The target is an outer membrane protein from Pseudomonadota.

Target sequence: MRTKIAAAWLAALVPFASLASTSIQIDARQNCLATVFGKVSNGASATFQLAPGRYVVSIASNNMSCSGGSLTNGCLIDTVMLQGGNGNSHWGVAINRPTVVDVPSTSGLFAYVSDDVCSDNTGQATLLIQTAY

Starting nanobody, numbered sequentially along the chain: EVQLLESGGGEVQPGGSLRLSCAASGFTFDFYDMSWYRQAPGKQREWVSTIYANGRIKYAESVKGRFTISRDNAKNTLYLQMSSLRAEDTAVYYCATQRILLVGDAVEETTYWGQGTLVTVKP

The two are predicted to dock like this:
Amino acid sequence: MRTKIAAAWLAALVPFASLASTSIQIDARQNCLATVFGKVSNGASATFQLAPGRYVVSIASNNMSCSGGSLTNGCLIDTVMLQGGNGNSHWGVAINRPTVVDVPSTSGLFAYVSDDVCSDNTGQATLLIQTAY
Amino acid sequence: EVQLLESGGGEVQPGGSLRLSCAASGFTFDFYDMSWYRQAPGKQREWVSTIYANGRIKYAESVKGRFTISRDNAKNTLYLQMSSLRAEDTAVYYCATQRILLVGDAVEETTYWGQGTLVTVKP
């Protein structure tokens, strides 16, 4: 009995890594920044913080669409823009597949979608951020 | 520093074709949405087309079906293939990108323009 408990405890004490992960909801309209005319039309980035480190960033549960036209097949929003840093340390990366992102120091992180007209966008996606070792 | 340099302009007959190029440097090209604008003499600059970092493409109604925007991220180059050209397409064509910096609740934006390339469609 005690030997079985010890074996079970060894297996339980080597758990699969507790993934340090963060989920950020991205709304295709509310988190949209219009980039074509140099003006922000009606949205705000999703803001969050990460400790300095290396992460894998991906998109899950995405049904975002720019549905203002009749062209449904051409209007999937599959990319989330991610910015960080301050002033001259500013960085940016486009996320449309699992992407390694290095966060060098403490600053606000900003996630958004780009479009020329934000007001007819629909849907949401989850930005999944996982610690990379 | 951000640099955008257009090329490929020239004179063409109606119904002809031209391909414009924009060589980009000084920024992470694949992060930024890239656009073409044009300005005819005596007119306001007008938007022509955008290719987004995610590969989505939008066109002004006046050029749909005749112009094709594309980008080559390995070469940091934006393209505009123009076909079925008309006299009203005569303009200086500009490559543009917008850098948006998000600082707290503030949005700071800078638009970078190339110097332009002239396209003349003969009458």
């Amino acid at each position: 009995m005690r030997t079985k408990i010890a074996a079970a405890w060894l297996a339980a004490l080597v758990p699969f890594a507790s993934l340090a992960s963060t989920s950020i909801q991205i709304d295709a309209r509310q988190n949209c920044l219009a980039t074509v005319f140099g003006k922000v039309s009606n949205g705000a980035s999703a803001t969050f913080q990460l400790a300095p480190g290396r992460y894998v960033v991906s998109i899950a549960s995405n049904n975002m669409s720019c549905s203002g036209g009749s062209l449904t097949n051409g209007c999937l929003i599959d990319t989330v823009m991610l910015q960080g840093g301050n002033g001259n340390s500013h960085w940016g990366v486009a996320i449309n597949r699992p992407t390694v992102v290095d966060v060098p120091s403490t600053s606000g992180l900003f996630a958004y979608v780009s479009d020329d007209v934000c007001s007819d966008n629909t849907g949401q996606a989850t930005l999944l951020i996982q610690t990379a070792y | 520093e951000v640099q955008l340099l257009e090329s490929g302009g020239g004179e063409v007959q109606p119904g002809g074709s031209l391909r414009l190029s924009c060589a980009a440097s000084g920024f992470t090209f694949d992060f930024y949405d890239m656009s073409w604008y044009r300005q005819a003499p005596g007119k306001q600059r007008e938007w022509v087309s955008t290719i987004y970092a995610n590969g989505r493409i939008k066109y002004a109604e006046s050029v749909k079906g005749r112009f094709t925007i594309s980008r080559d991220n390995a070469k940091n180059t934006l393209y505009l293939q123009m076909s079925s050209l008309r006299a009203e397409d005569t303009a200086v064509y500009y490559c543009a990108t917008q850098r948006i910096l998000l600082v707290g609740d503030a949005v700071e934006e800078t638009t970078y323009w190339g110097q332009g390339t002239l396209v003349t469609v003969k009458p």

The structures and binding effects described here are computed predictions, not measurements, and they may be mistaken.

The first candidate carries E109T in the binder's CDR3 loop, and its predicted affinity is about the same as that of the starting design. The start has no reliably modelled position on the target, so there are no old contacts to compare. The new threonine removes a negative charge but finds no consistent partner. The starting design remains the template, the best design so far and the one on which the next edit is made.

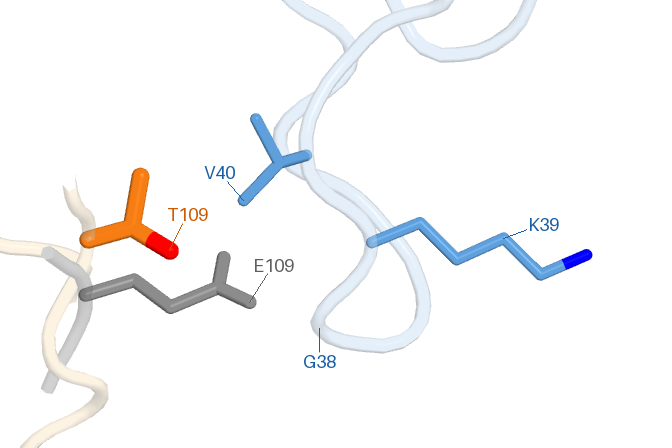
E109T beside target G38, K39 and V40, with the old side chain in gray, the new one in orange and target residues in blue. Dashes in these pictures mark polar contacts in a single prediction; some don't hold up in repeat predictions, and the text doesn't count them.

D30S, in CDR1, leaves predicted binding essentially unchanged. An acidic side chain gives way to a small neutral one, but the binder's placement is uncertain with either, so no contact can be interpreted. The edit is dropped.

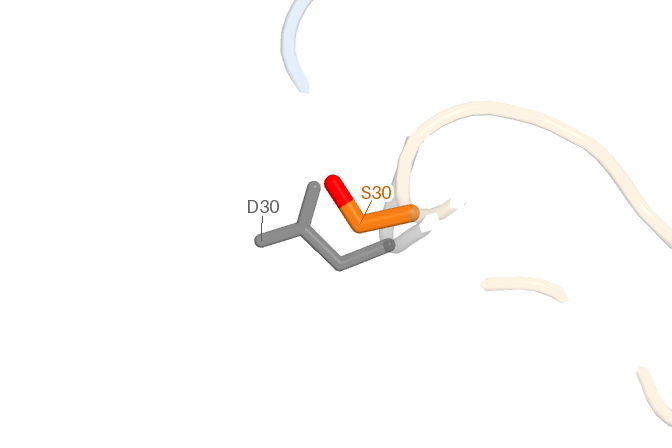
D30S, with no target residue near enough to be drawn.

With R56W in CDR2, the candidate is predicted to bind more weakly. A flexible, positively charged side chain becomes a bulky aromatic one. Neither version settles into a dependable pose, so contacts cannot explain the loss, and the template keeps its arginine.

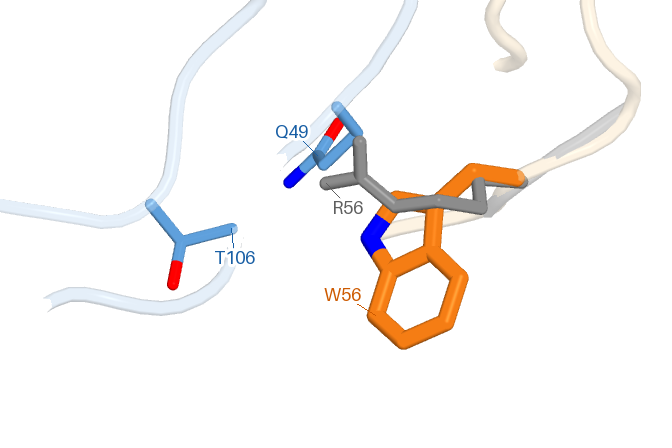
R56W with target Q49 and T106, the old binder overlaid on the new pose.

The predicted effect of T111D, in CDR3, is positive. The binder now takes up a well-defined position, with its D111 resting against target F37. A carboxylate is not an obvious partner for a phenyl ring, so this contact alone hardly accounts for the gain. The aspartate may instead influence the loop's shape or suit the charge of nearby target K39. This candidate becomes the template.

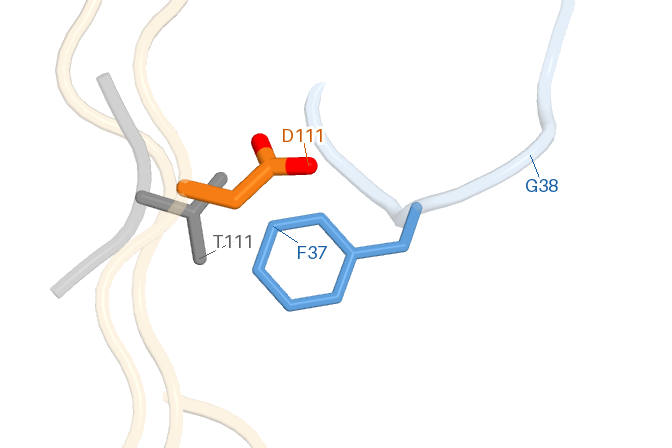
T111D next to target F37 and G38.

N54D, in CDR2, lowers predicted affinity. Binder N54 lies against target T79 in the template, whereas with aspartate the whole pose becomes uncertain again. The two side chains are nearly the same size, which points to charge as the cause: the new carboxylate may be repelled by target D78. The edit is not kept.

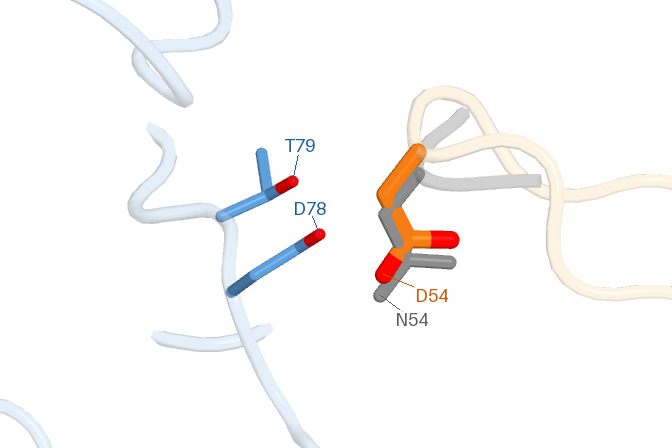
N54D with target D78 and T79.

The candidate with L102F, in CDR3, is expected to bind about as well as the template. Binder L102 sits on a largely hydrophobic patch formed by target L33, Q83, F110 and Y112. Phenylalanine touches the same residues and also reaches target S45. The patch seems to accept the larger ring without rewarding it, and leucine stays.

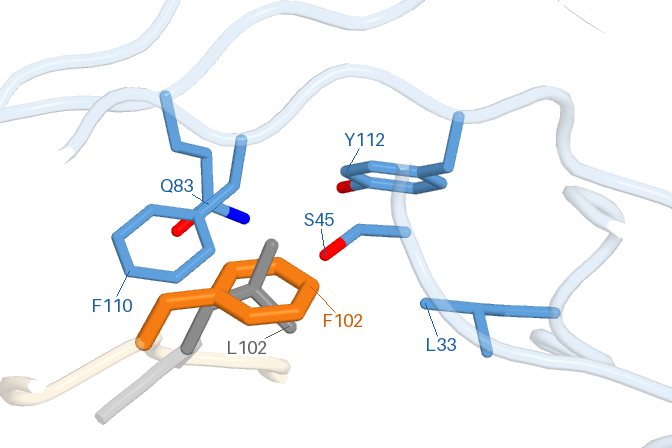
L102F among target L33, S45, Q83, F110 and Y112.

Y52K, in CDR2, has a neutral predicted effect. The tyrosine lies against target D115 and D116 and hydrogen-bonds to the backbone of the latter. Lysine instead forms a salt bridge with target D116 and a hydrogen bond to target T35.

The rest of the interface shifts too. Binder W47 and Q98 pick up target F37 and G38 respectively, and binder D111 pairs with target K39. Meanwhile, binder D33 loses its hydrogen bond to target S114, and binder Y37 and A96 no longer pack against target F37. These gains and losses plausibly cancel, which is why a new salt bridge should be judged with the whole interface in view. The template is unchanged.

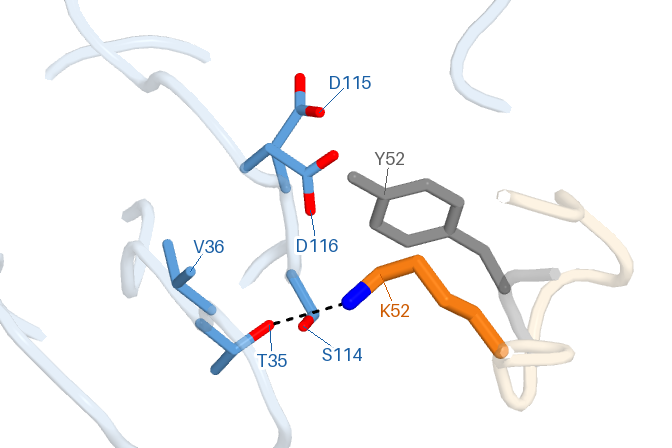
Y52K with target T35, V36, S114, D115 and D116.

R56N is expected to make a much weaker binder. In the template, binder R56 runs alongside target C66 and C75 and forms a salt bridge with target D115. Asparagine has neither the reach nor the charge to do the same, and the candidate can no longer be placed with confidence. This suggests that the arginine anchors CDR2, and it is retained.

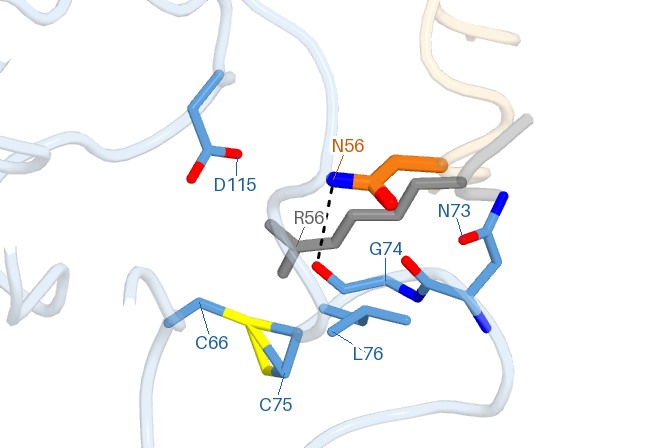
R56N near target C66, G74, C75 and D115.

With Q98R in CDR3, the nanobody is predicted to bind more tightly. The glutamine simply leans on target F37, while arginine lies against target T35 and hydrogen-bonds to the backbone of target A34 and K39. Its length and several hydrogen-bond donors suit exposed backbone carbonyls, a likely source of the gain.

Elsewhere, binder N54 gains hydrogen bonds to target D78 and T79, and binder E109 gains one to target S41. Binder A96 loses contact with target F37, as does binder L102 with target Q83 and Y112. The template now carries Q98R/T111D.

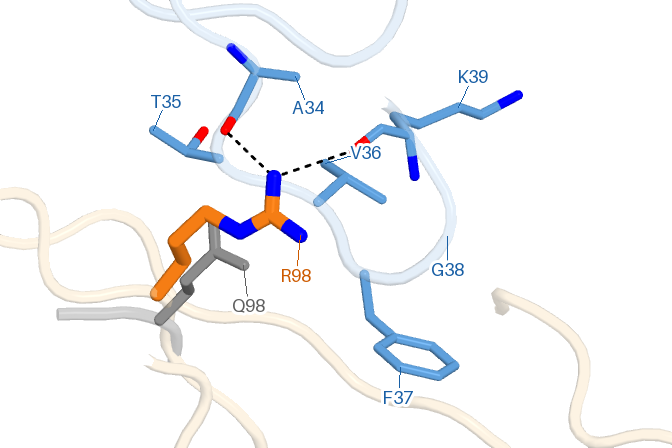
Q98R along the target stretch from A34 to K39.

L102I makes no clear difference to predicted affinity. In this template the leucine touches target T47 and F110. Isoleucine contacts target Q83, F110 and Y112, and its backbone hydrogen-bonds to that glutamine. The contacts look richer but bring no evident benefit, so either aliphatic side chain appears adequate. The edit is set aside.

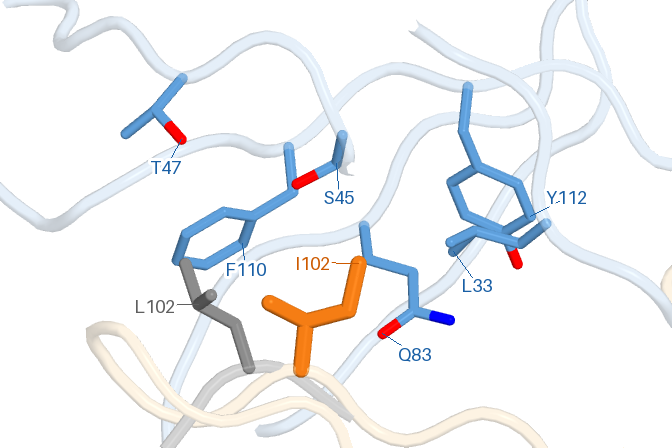
L102I with target L33, S45, T47, Q83, F110 and Y112.

For N54G, predicted affinity is much higher. Removing the side chain gives up its hydrogen bonds to target D78 and T79, and the glycine backbone bonds to target N96 instead. Next door, binder A53 now meets target M81. Farther away, binder L102 regains target L33 and makes a backbone hydrogen bond to target Q83, while binder E109 loses its bond to target S41.

Glycine takes up the least room of any residue and allows backbone angles that others disfavor, so it probably lets CDR2 seat more closely. A side chain can apparently make hydrogen bonds and still be in the way. The template becomes N54G/Q98R/T111D.

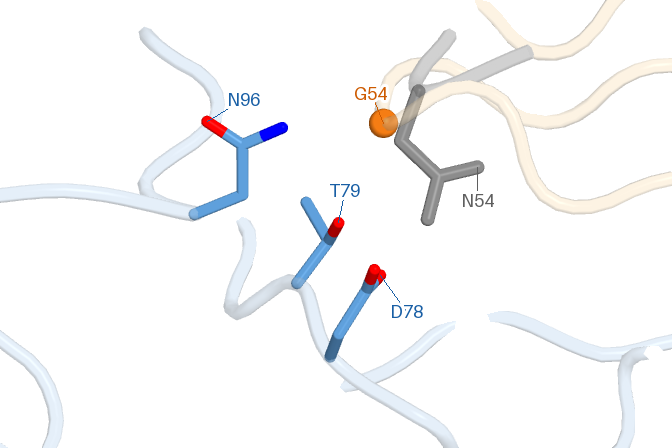
N54G with target D78, T79 and N96.

R56W, made this time on the new template, has a strongly negative predicted effect. The arginine contacts target G74 and I77, donates a hydrogen bond to the backbone of target S114 and pairs with target D115. Tryptophan finds nonpolar contacts with target C66, C75 and I77 but replaces neither polar interaction, and the bond from binder G54 to target N96 also disappears. Since both a smaller polar residue and a large aromatic one fare badly, the site seems to need a long, positively charged side chain. Arginine stays.

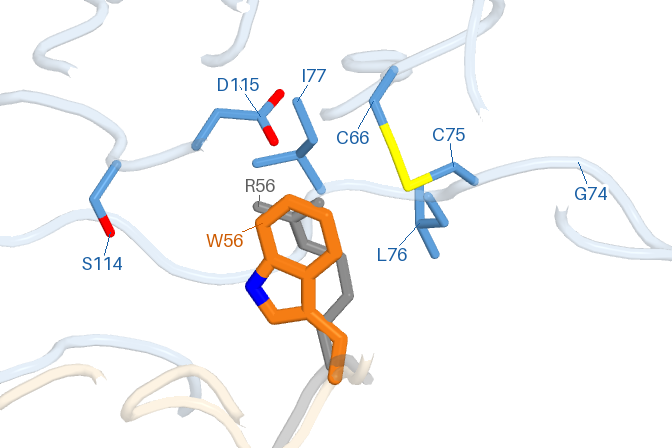
R56W among target C66, G74, C75, I77, S114 and D115.

The F31L candidate, edited in CDR1, is predicted to bind more weakly. The phenyl ring spreads across target M81, Q83, G92, V93 and A94, all in strands, and leucine keeps these contacts except for A94. In CDR3, binder I100 gains target Y112, but binder L102 loses target L33 and Y112 along with its backbone bond to target Q83. A broad, flat ring probably covers this surface better and may help hold CDR3 in place. The template keeps phenylalanine.

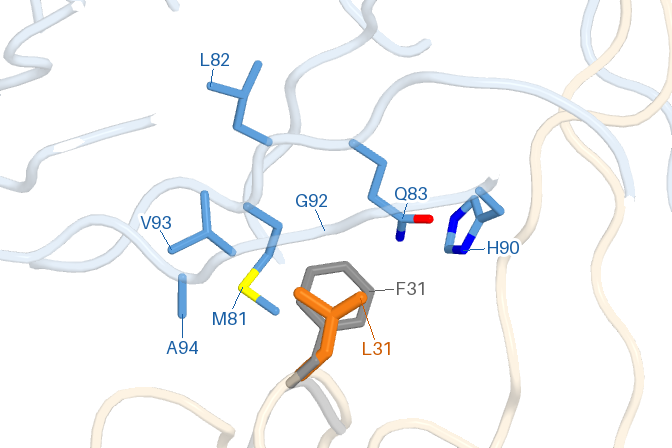
F31L over target M81, Q83, G92, V93 and A94.

L102F, repeated on the current template, leaves predicted affinity about level. The ring keeps leucine's contacts with target L33, Q83, F110 and Y112 and adds target S45, though the backbone hydrogen bond to target Q83 is lost. With leucine, isoleucine and phenylalanine performing alike, this patch looks tolerant of different hydrophobic shapes. The edit is not carried forward.

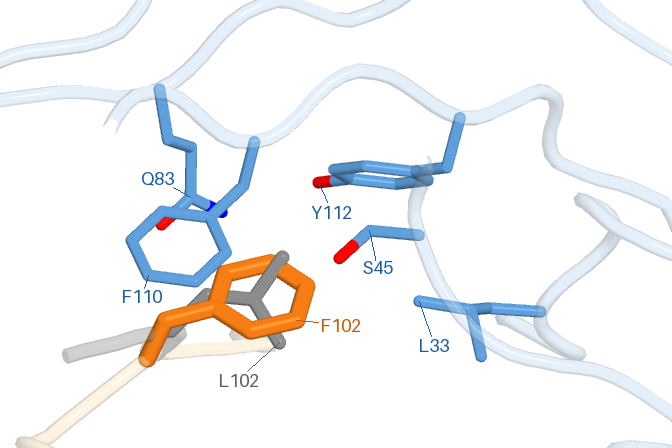
L102F against target L33, S45, Q83, F110 and Y112.

G54A gives a lower predicted affinity. The added methyl group touches target T79, but the backbone bond to target N96 is gone, as is the hydrogen bond from binder Y52 to target D115. Binder E109 recovers its bond to target S41, which evidently does not compensate. Even one extra carbon seems to disturb the fit of CDR2, so glycine is retained.

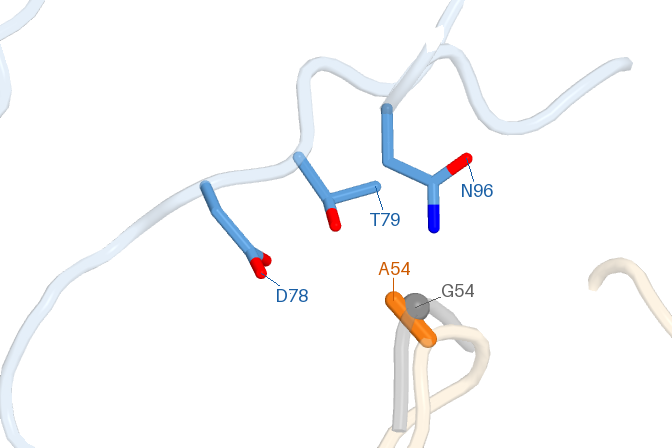
G54A beside target D78, T79 and N96.

E109K reverses a charge in CDR3, with little or no predicted effect. The glutamate has no lasting partner in this template, and lysine only grazes target A34 and N42. Together with the earlier threonine, this suggests a position at the rim of the interface where charge matters little. The template stays as it is.

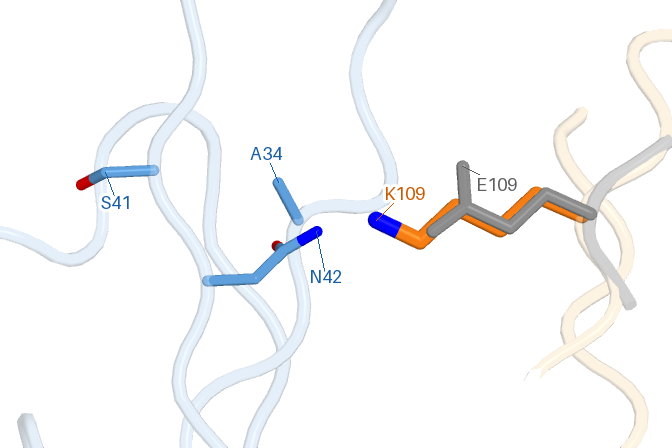
E109K near target A34, S41 and N42.

With G54L, the candidate is expected to be a far weaker binder. Leucine presses against target T79, A94 and N96, but the backbone hydrogen bond that glycine makes is absent. The penalty is larger than for alanine, consistent with a tight space in which more bulk displaces the loop further. Touching more residues need not mean fitting better, and the edit is discarded.

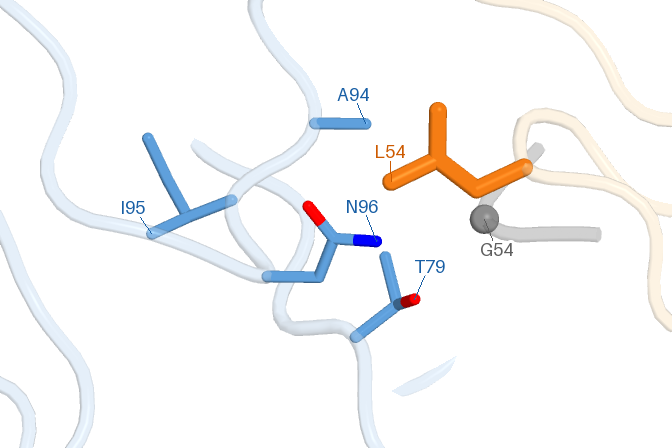
G54L with target T79, A94, I95 and N96.

The best design overall is N54G/Q98R/T111D. It is predicted to bind far more tightly than the starting nanobody, and its interface is modelled with confidence.

Final sequence: EVQLLESGGGEVQPGGSLRLSCAASGFTFDFYDMSWYRQAPGKQREWVSTIYAGGRIKYAESVKGRFTISRDNAKNTLYLQMSSLRAEDTAVYYCATRRILLVGDAVEETDYWGQGTLVTVKP

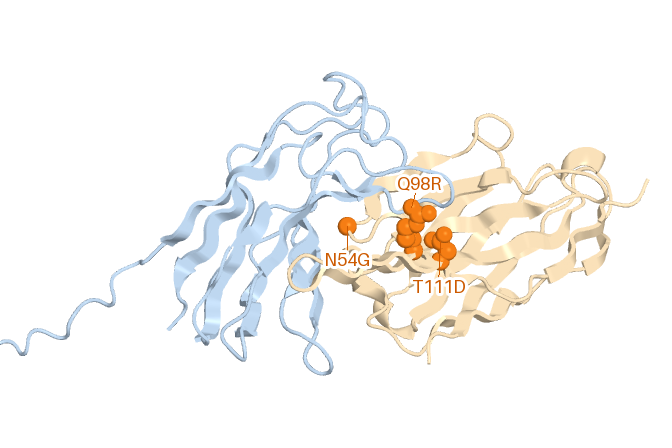
The final complex, with the target in pale blue, the binder in pale orange and the N54G/Q98R/T111D edits as orange spheres.

Against this target, the predictions favor a CDR2 that fits closely and brings positive charge to target D115 and D116. Binder R56 pairs with the first of these aspartates, while binder K58, which is never varied, pairs with both. Binder Y52 adds packing and hydrogen bonds there, although lysine serves about as well. Binder position 54 does best as glycine, with its backbone bonded to target N96.

On the target's strands, the predictions favor hydrophobic cover: an aromatic ring at binder position 31 over target M81, Q83 and G92 to A94, and leucine, isoleucine or phenylalanine at binder position 102 near target F110 and Y112. Along the target stretch from A34 to F37, they favor arginine at binder position 98 to reach the backbone and aspartate at binder position 111. That aspartate joins the binder's framework residues Y37 and W113 around target F37, though the framework contacts are not tested by any edit.

The changes to avoid in the binder, as modelled, are trading R56 for a neutral side chain, putting bulk or negative charge at position 54, and reducing F31 to leucine. Changing the charge at position 109 or swapping hydrophobic residues at position 102 is expected to gain little.